User: The target is a Costars domain-containing protein from Rhabditida: MLAQRAGVHVCREILFLCEIINENAEGEEPHKWIKFGKLFYVYAFYSDKLVGMLIRARKYGLVDFEGEMLYQKQDDEKIVTMMMPIAEIRTRMQASGDPKNCVALKGK

The starting design is an 87-residue minibinder: PSLEERLEELVRRGYDLAERYARYNPELAEEIREAVRTAERDPSRHALMMIIMMLREAAYDPNLTDEQLAAEFKDLIEFVKDYIKNQ

Co-folded model of the target and the binder:
């Protein structure tokens, strides 16, 4: 139904965010990194909901960053770090099948 | 080519790829068709972003063993990105 479809879209948006980070990040897997200011600029091409998506992605252990919030300009130099390889993220999100719990637990 | 002509090409290629992909994931193939229809009627940034997200999900589907088809999905993703840039 409409609510369930919205949940599926949120999981797809979280994955998309991780893919955009991975494409624009520096360093090497599993902990590639990007400055928040750069990510904000790149992600604005697609959506203005970056901070909300980053918080959700951190909840699932997909990315990490310092602080409770990220504010444009103030936090442009703060680092957003991938916490696992993008291929693993794809696998775990596909295996979940549950729009309210986007990431399958490892080994389960 | 005009924006209208580019949109027509996006739509044609989207339907072609979805048809060829259906055997791997018929549900995602139908969602791609629905997203393409939505953009055909109104190519908003959100509608085009939804297409890109679904095309990437197909392109990186671990069950998609046809490497040429995966490459065609990636090419269409770039086409849609270019369409967004030129709106």
């Amino acid at each position: 139904m409409l609510a369930q479809r919205a949940g599926v879209h949120v999981c797809r948006e979280i994955l998309f965010l991780c893919e955009i980070i991975n494409e624009n990040a520096e360093g090497e897997e599993p902990h590639k990194w990007i400055k928040f200011g750069k990510l904000f600029y790149v992600y604005a091409f697609y959506s203005d909901k970056l901070v909300g998506m980053l918080i959700r992605a951190r909840k699932y252990g997909l990315v990490d960053f310092e602080g409770e919030m990220l504010y444009q300009k103030q936090d442009d130099e703060k680092i957003v770090t991938m916490m696992m390889p993008i291929a693993e993220i794809r696998t775990r999100m596909q295996a979940s099948g549950d729009p309210k719990n986007c990431v399958a637990l490892k080994g389960k | 080519p005009s924006l209208e002509e580019r949109l027509e090409e996006l739509v044609r290629r989207g339907y072609d790829l979805a048809e060829r992909y259906a055997r791997y994931n018929p549900e995602l193939a139908e969602e791609i068709r629905e997203a393409v229809r939505t953009a055909e009627r109104d190519p908003s940034r959100h509608a085009l972003m939804m297409i890109i997200m679904m095309l990437r999900e197909a392109a990186y589907d671990p069950n998609l063993t046809d490497e040429q088809l995966a490459a065609e999905f990636k090419d269409l993703i770039e086409f849609v990105k270019d369409y967004i840039k030129n709106q």

Where do they meet?

Model: The binder's helix 3 lies across target F16, among the target's charged R12, E13, E19 and E23. One end reaches target F45 and Y46, with helix 4 also touching F45. The other end and the following loop meet target R90 and Q94. All structures and binding effects here are computed predictions, not measurements.

User: For round one, classify binder swap Y60F as affinity-enhancing, affinity-reducing or neutral.

Model: Neutral, by prediction. Y60, on helix 3, rests against target R90, whereas F60 makes no lasting contact, suggesting that this contact adds little here. The starting design remains the current lead.

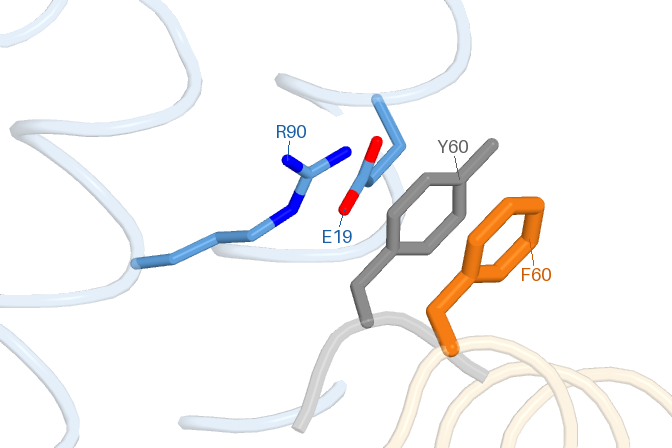
Y60F, with the old side chain gray, the new one orange, and target E19 and R90 blue. Throughout, dashed lines are the polar contacts of just the one model drawn; the text follows the consensus of the predictions, so the two can differ.

User: Is R45D with H46Y predicted to bind more tightly than the current lead?

Model: No, less tightly. On helix 3, R45 hydrogen-bonds to the backbone of target A44 and leans on target F45 and Y46; binder H46 has no stable contact. The variant cannot be placed reliably. Aspartate lacks arginine's reach and hydrogen-bond donors, but either swap could be responsible.

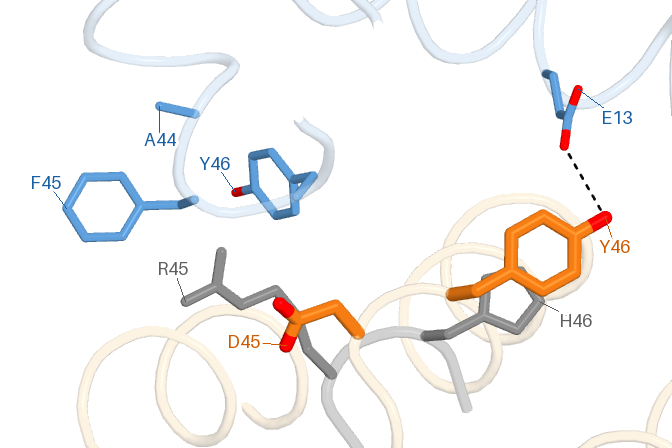
R45D and H46Y, with target E13, A44, F45 and Y46.

User: Indicate whether E31Q with M49W raises, lowers or preserves binding.

Model: It lowers predicted binding. On helix 2, E31's salt bridge to target R12 becomes a hydrogen bond. On helix 3, W49 keeps methionine's contacts with target E13 and Y46 and adds F16 and S47. Lost charge pairing or awkward bulk may outweigh the extra contact.

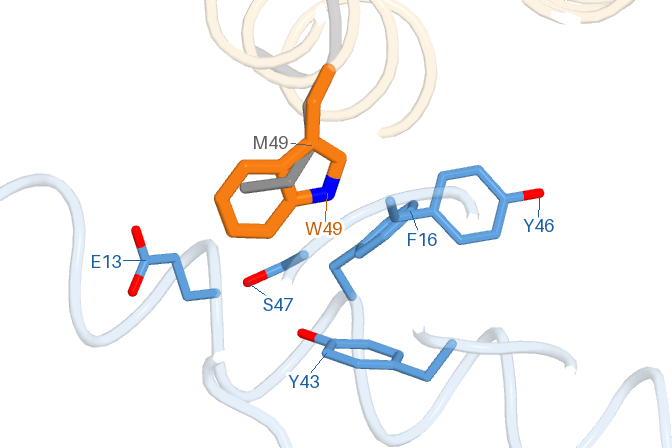
M49W, with target E13, F16, Y46 and S47.

User: True or false: R45L with Y60Q changes binding very little.

Model: False; predicted binding deteriorates, and the pose is uncertain. Leucine cannot make R45's side-chain hydrogen bond to the target backbone, and glutamine removes the ring lying against target R90. Either loss might matter.

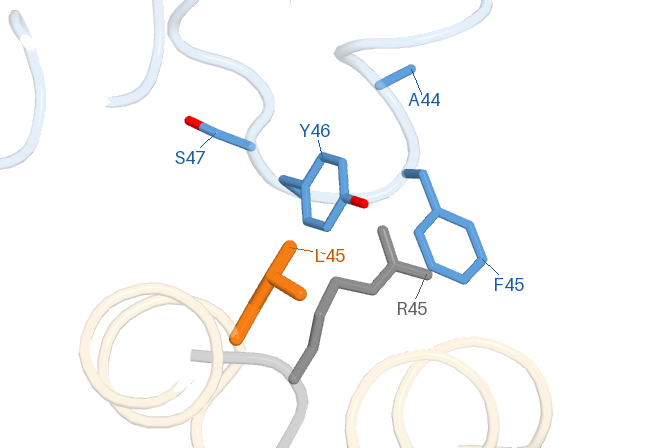
R45L, with target A44, F45, Y46 and S47.

User: What happens when the binder carries M50E and K81V?

Model: Binding is predicted to improve, making this the current lead. On helix 3, E50 hydrogen-bonds to target H9, which methionine simply rested against. On helix 4, V81 trades lysine's salt bridge with target E23 for nonpolar contact with target F45. Both pairings suit their partners, so neither gets sole credit. Binder D61 also gains a hydrogen bond to target Q94, while binder R45 leaves target A44 and Y46 and bonds to the target's F45 backbone.

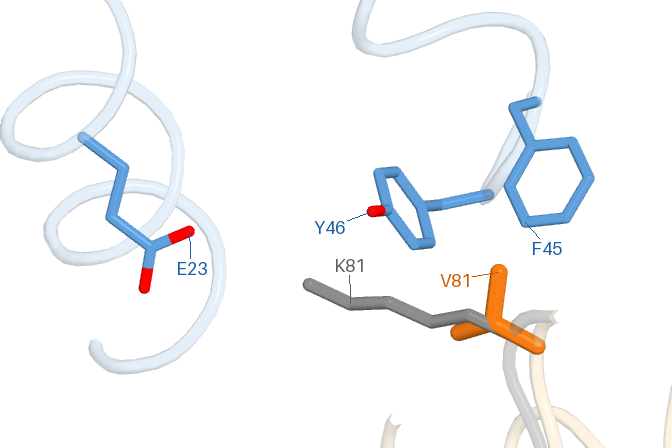
K81V, with target E23, F45 and Y46.

User: In which direction do I52K and K85I push binding?

Model: Sharply downward in the prediction, with no dependable pose. In the current lead, I52 on helix 3 touches target F16, and K85 on helix 4 touches target F45. Burying a charge against F16 is a plausible cost, though K85I may contribute.

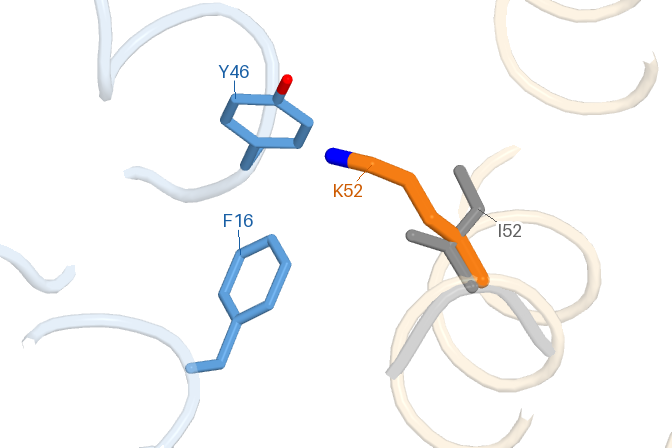
I52K overlaid on the earlier pose, with target F16 and Y46.

User: How would you classify R45L with R56K?

Model: As strongly affinity-reducing, by prediction, with placement unresolved. R56, on helix 3, lies against target F16 and forms salt bridges with target E19 and E23. Lysine keeps the charge but not the flat, branched tip. R45L also removes the bond to the target backbone, so the cause is ambiguous.

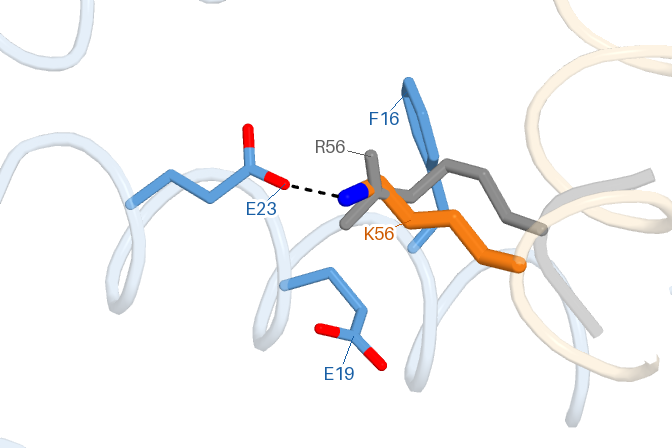
R56K, with target F16, E19 and E23.

User: Does the R56Y variant bind more tightly than the current lead?

Model: Yes, it is predicted to, and it becomes the current lead. Tyrosine gives up the salt bridges but covers target F16, E19, I20 and E23, hydrogen-bonding to E23. It also removes a positive charge near target R90, so broader packing and less repulsion may both help. Binder Y60 now touches target E19, and binder N63 hydrogen-bonds to target Q94.

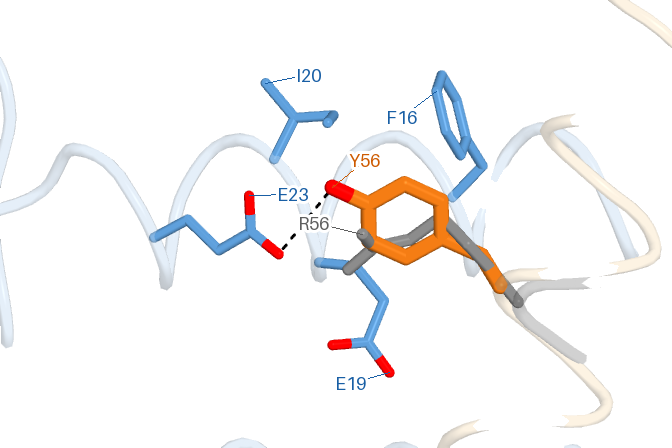
R56Y, with target F16, E19, I20 and E23.

User: Does I52S with Y60E raise, lower or preserve binding?

Model: It greatly lowers predicted binding, and no convincing pose emerges. Serine offers target F16 much less nonpolar surface than I52 does. Glutamate replaces a ring touching target E19 and R90 with a charge that E19 could repel.

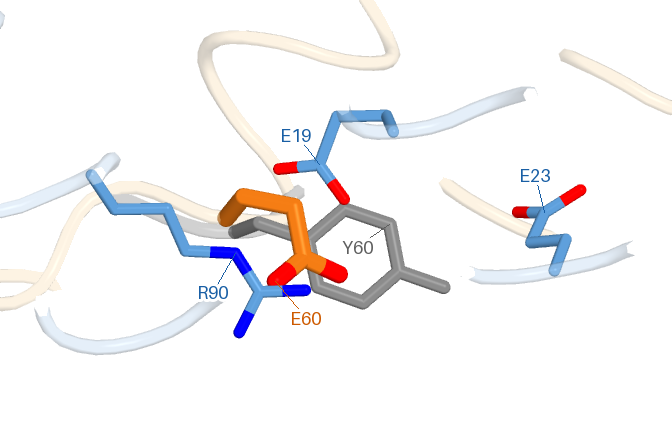
Y60E overlaid on the earlier pose, with target E19, E23 and R90.

User: True or false: R45L with Y56D makes little difference.

Model: False; modelled binding deteriorates severely, leaving the arrangement uncertain. R45's bond to the target backbone is no longer possible, and Y56's broad ring gives way to a short acid, probably unwelcome beside target E19 and E23.

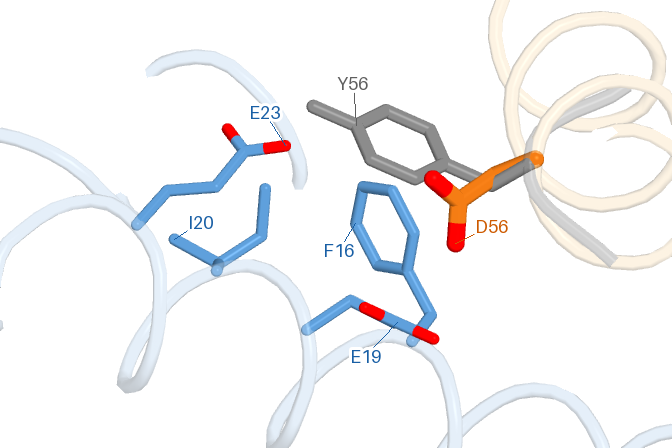
Y56D overlaid on the earlier pose, with target F16, E19, I20 and E23.

User: What happens with R45A and P62Q?

Model: Binding is expected to deteriorate greatly, and the binder has no reliable placement. Alanine cannot reach the target's F45 backbone as R45 does. P62 sits against target R90 and Q94, and replacing this rigid residue might also loosen its loop.

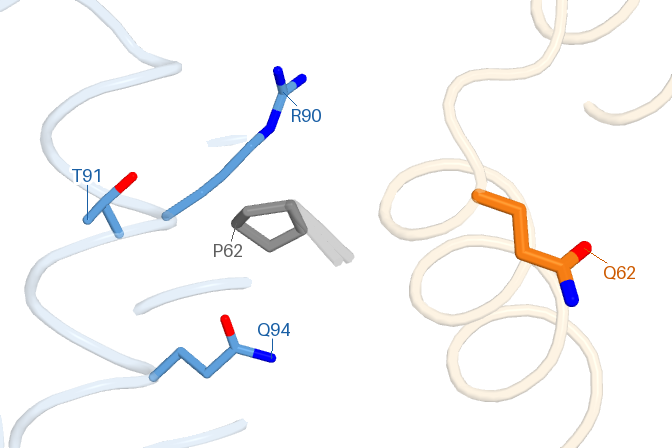
P62Q overlaid on the earlier pose, with target R90, T91 and Q94.

User: In which direction does R45M alone push binding?

Model: Steeply downward, by prediction, without a trustworthy pose. This round isolates binder position 45. Methionine is long and flexible but uncharged, and cannot donate arginine's hydrogen bond to the target's F45 backbone. Arginine's polar tip therefore seems to matter.

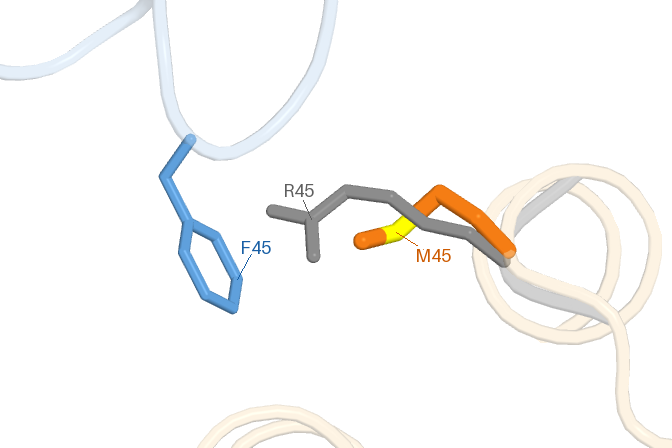
R45M overlaid on the earlier pose, with target F45.

User: Classify Y60E with V81M.

Model: Strongly affinity-reducing, as computed. E60 forms a salt bridge with target R90 but loses tyrosine's contact with target E19, while M81 touches target Y46 instead of F45. The binder shifts: its M49 and I84 gain contacts, but R45 loses its backbone bond and Y56 no longer lies against target I20 and E23. The new salt bridge apparently cannot offset that disruption.

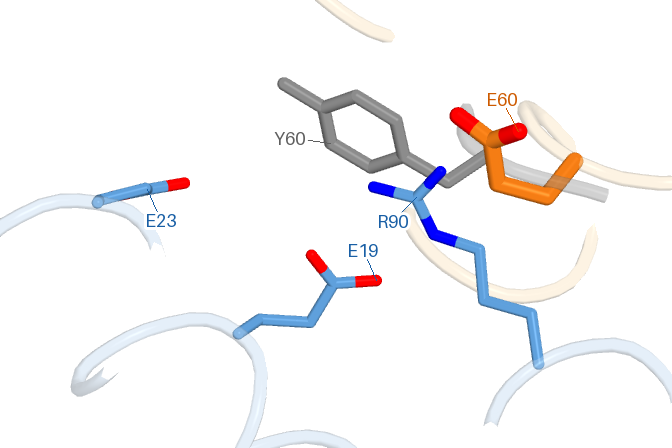
Y60E, with target E19, E23 and R90.

User: Does E31A with V81I bind more tightly than the current lead?

Model: No, far less tightly in the prediction, and its pose is unclear. Alanine removes E31's salt bridge to target R12, while isoleucine adds bulk where V81 meets target F45. Lost attraction, crowding or both could explain it.

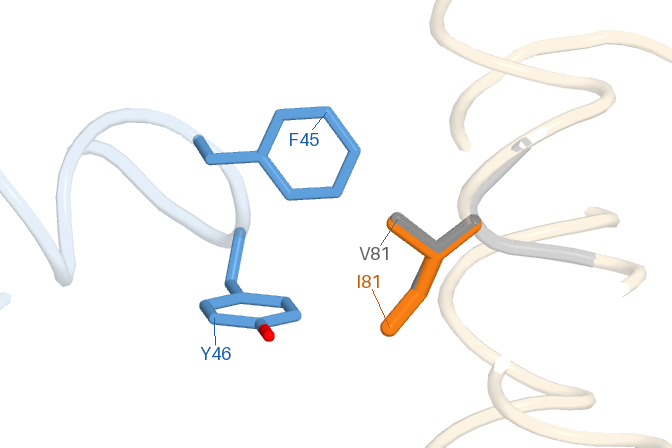
V81I overlaid on the earlier pose, with target F45 and Y46.

User: Indicate whether M54V with Y56H raises, lowers or preserves binding.

Model: It roughly preserves predicted binding, so the current lead stays. On helix 3, V54 touches target R12 as methionine does. H56 retains contact with target F16 and E19 and the hydrogen bond to E23, but misses I20. Binder E57 gains contact with target L15, while binder Y60 loses target E19. A smaller hydrogen-bonding ring seems adequate in this pairing.

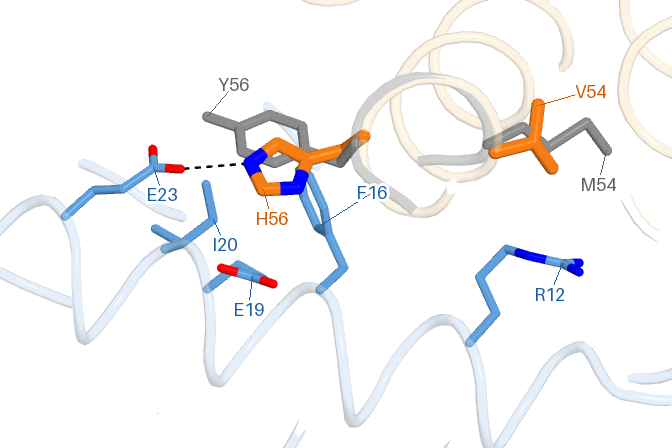
Y56H and M54V, with target R12, F16, E19, I20 and E23.

User: True or false: A47V with Y60H changes binding very little.

Model: False; predicted binding improves, and both swaps join the current lead. H60 touches target E19 and R90 just as tyrosine does, and position 47 on helix 3 has no stable target contact before or after. Binder I52 newly reaches target Y46, but the contacts do not clearly explain the gain.

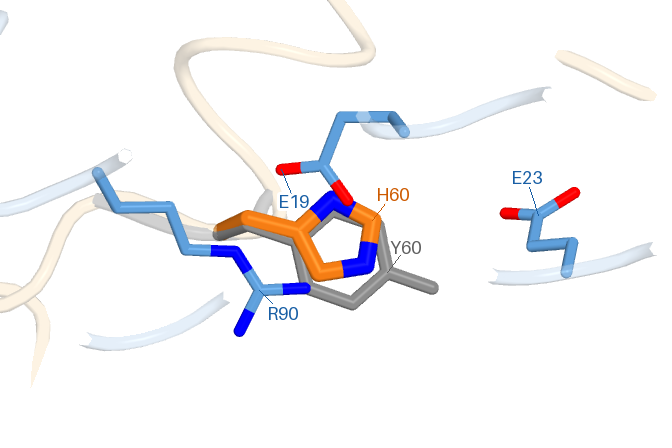
Y60H, with target E19, E23 and R90.

User: Which design is best overall?

Model: The one carrying A47V, M50E, R56Y, Y60H and K81V, predicted to bind far better than the start: PSLEERLEELVRRGYDLAERYARYNPELAEEIREAVRTAERDPSRHVLMEIIMMLYEAAHDPNLTDEQLAAEFKDLIEFVVDYIKNQ

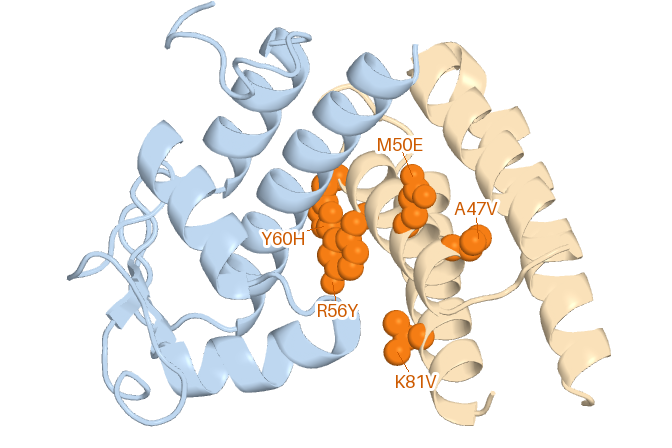
The final complex, with the target pale blue, the binder pale orange and side chains that differ from the start as orange spheres.

User: What does this target want from a binder?

Model: The predictions favor arginine at binder position 45, bonding to the target's F45 backbone. Every variant replacing it fares worse, including a lone swap. At 56 they favor a ring that covers target F16 and hydrogen-bonds to target E23, with tyrosine the only improvement traced to a single swap. At 60, beside target E19 and R90, rings are tolerated, and histidine does well alongside V47.

In the best model, binder M49, I52 and M53 supply nonpolar surface for the target's aromatic F16, F45 and Y46, while binder V81, I84 and K85 gather around F45. Binder E31 and E57 pair with target R12, and loop residues D61 to N63 hold target Q94. Binder E50's bond to target H9 does not persist there, so its role is less certain.

The predictions argue against losing R45 and, more tentatively because the evidence comes from paired swaps, against polar or charged residues at binder position 52, acids at 56 or 60, removing the charge at 31, or going bulkier than M49 and V81.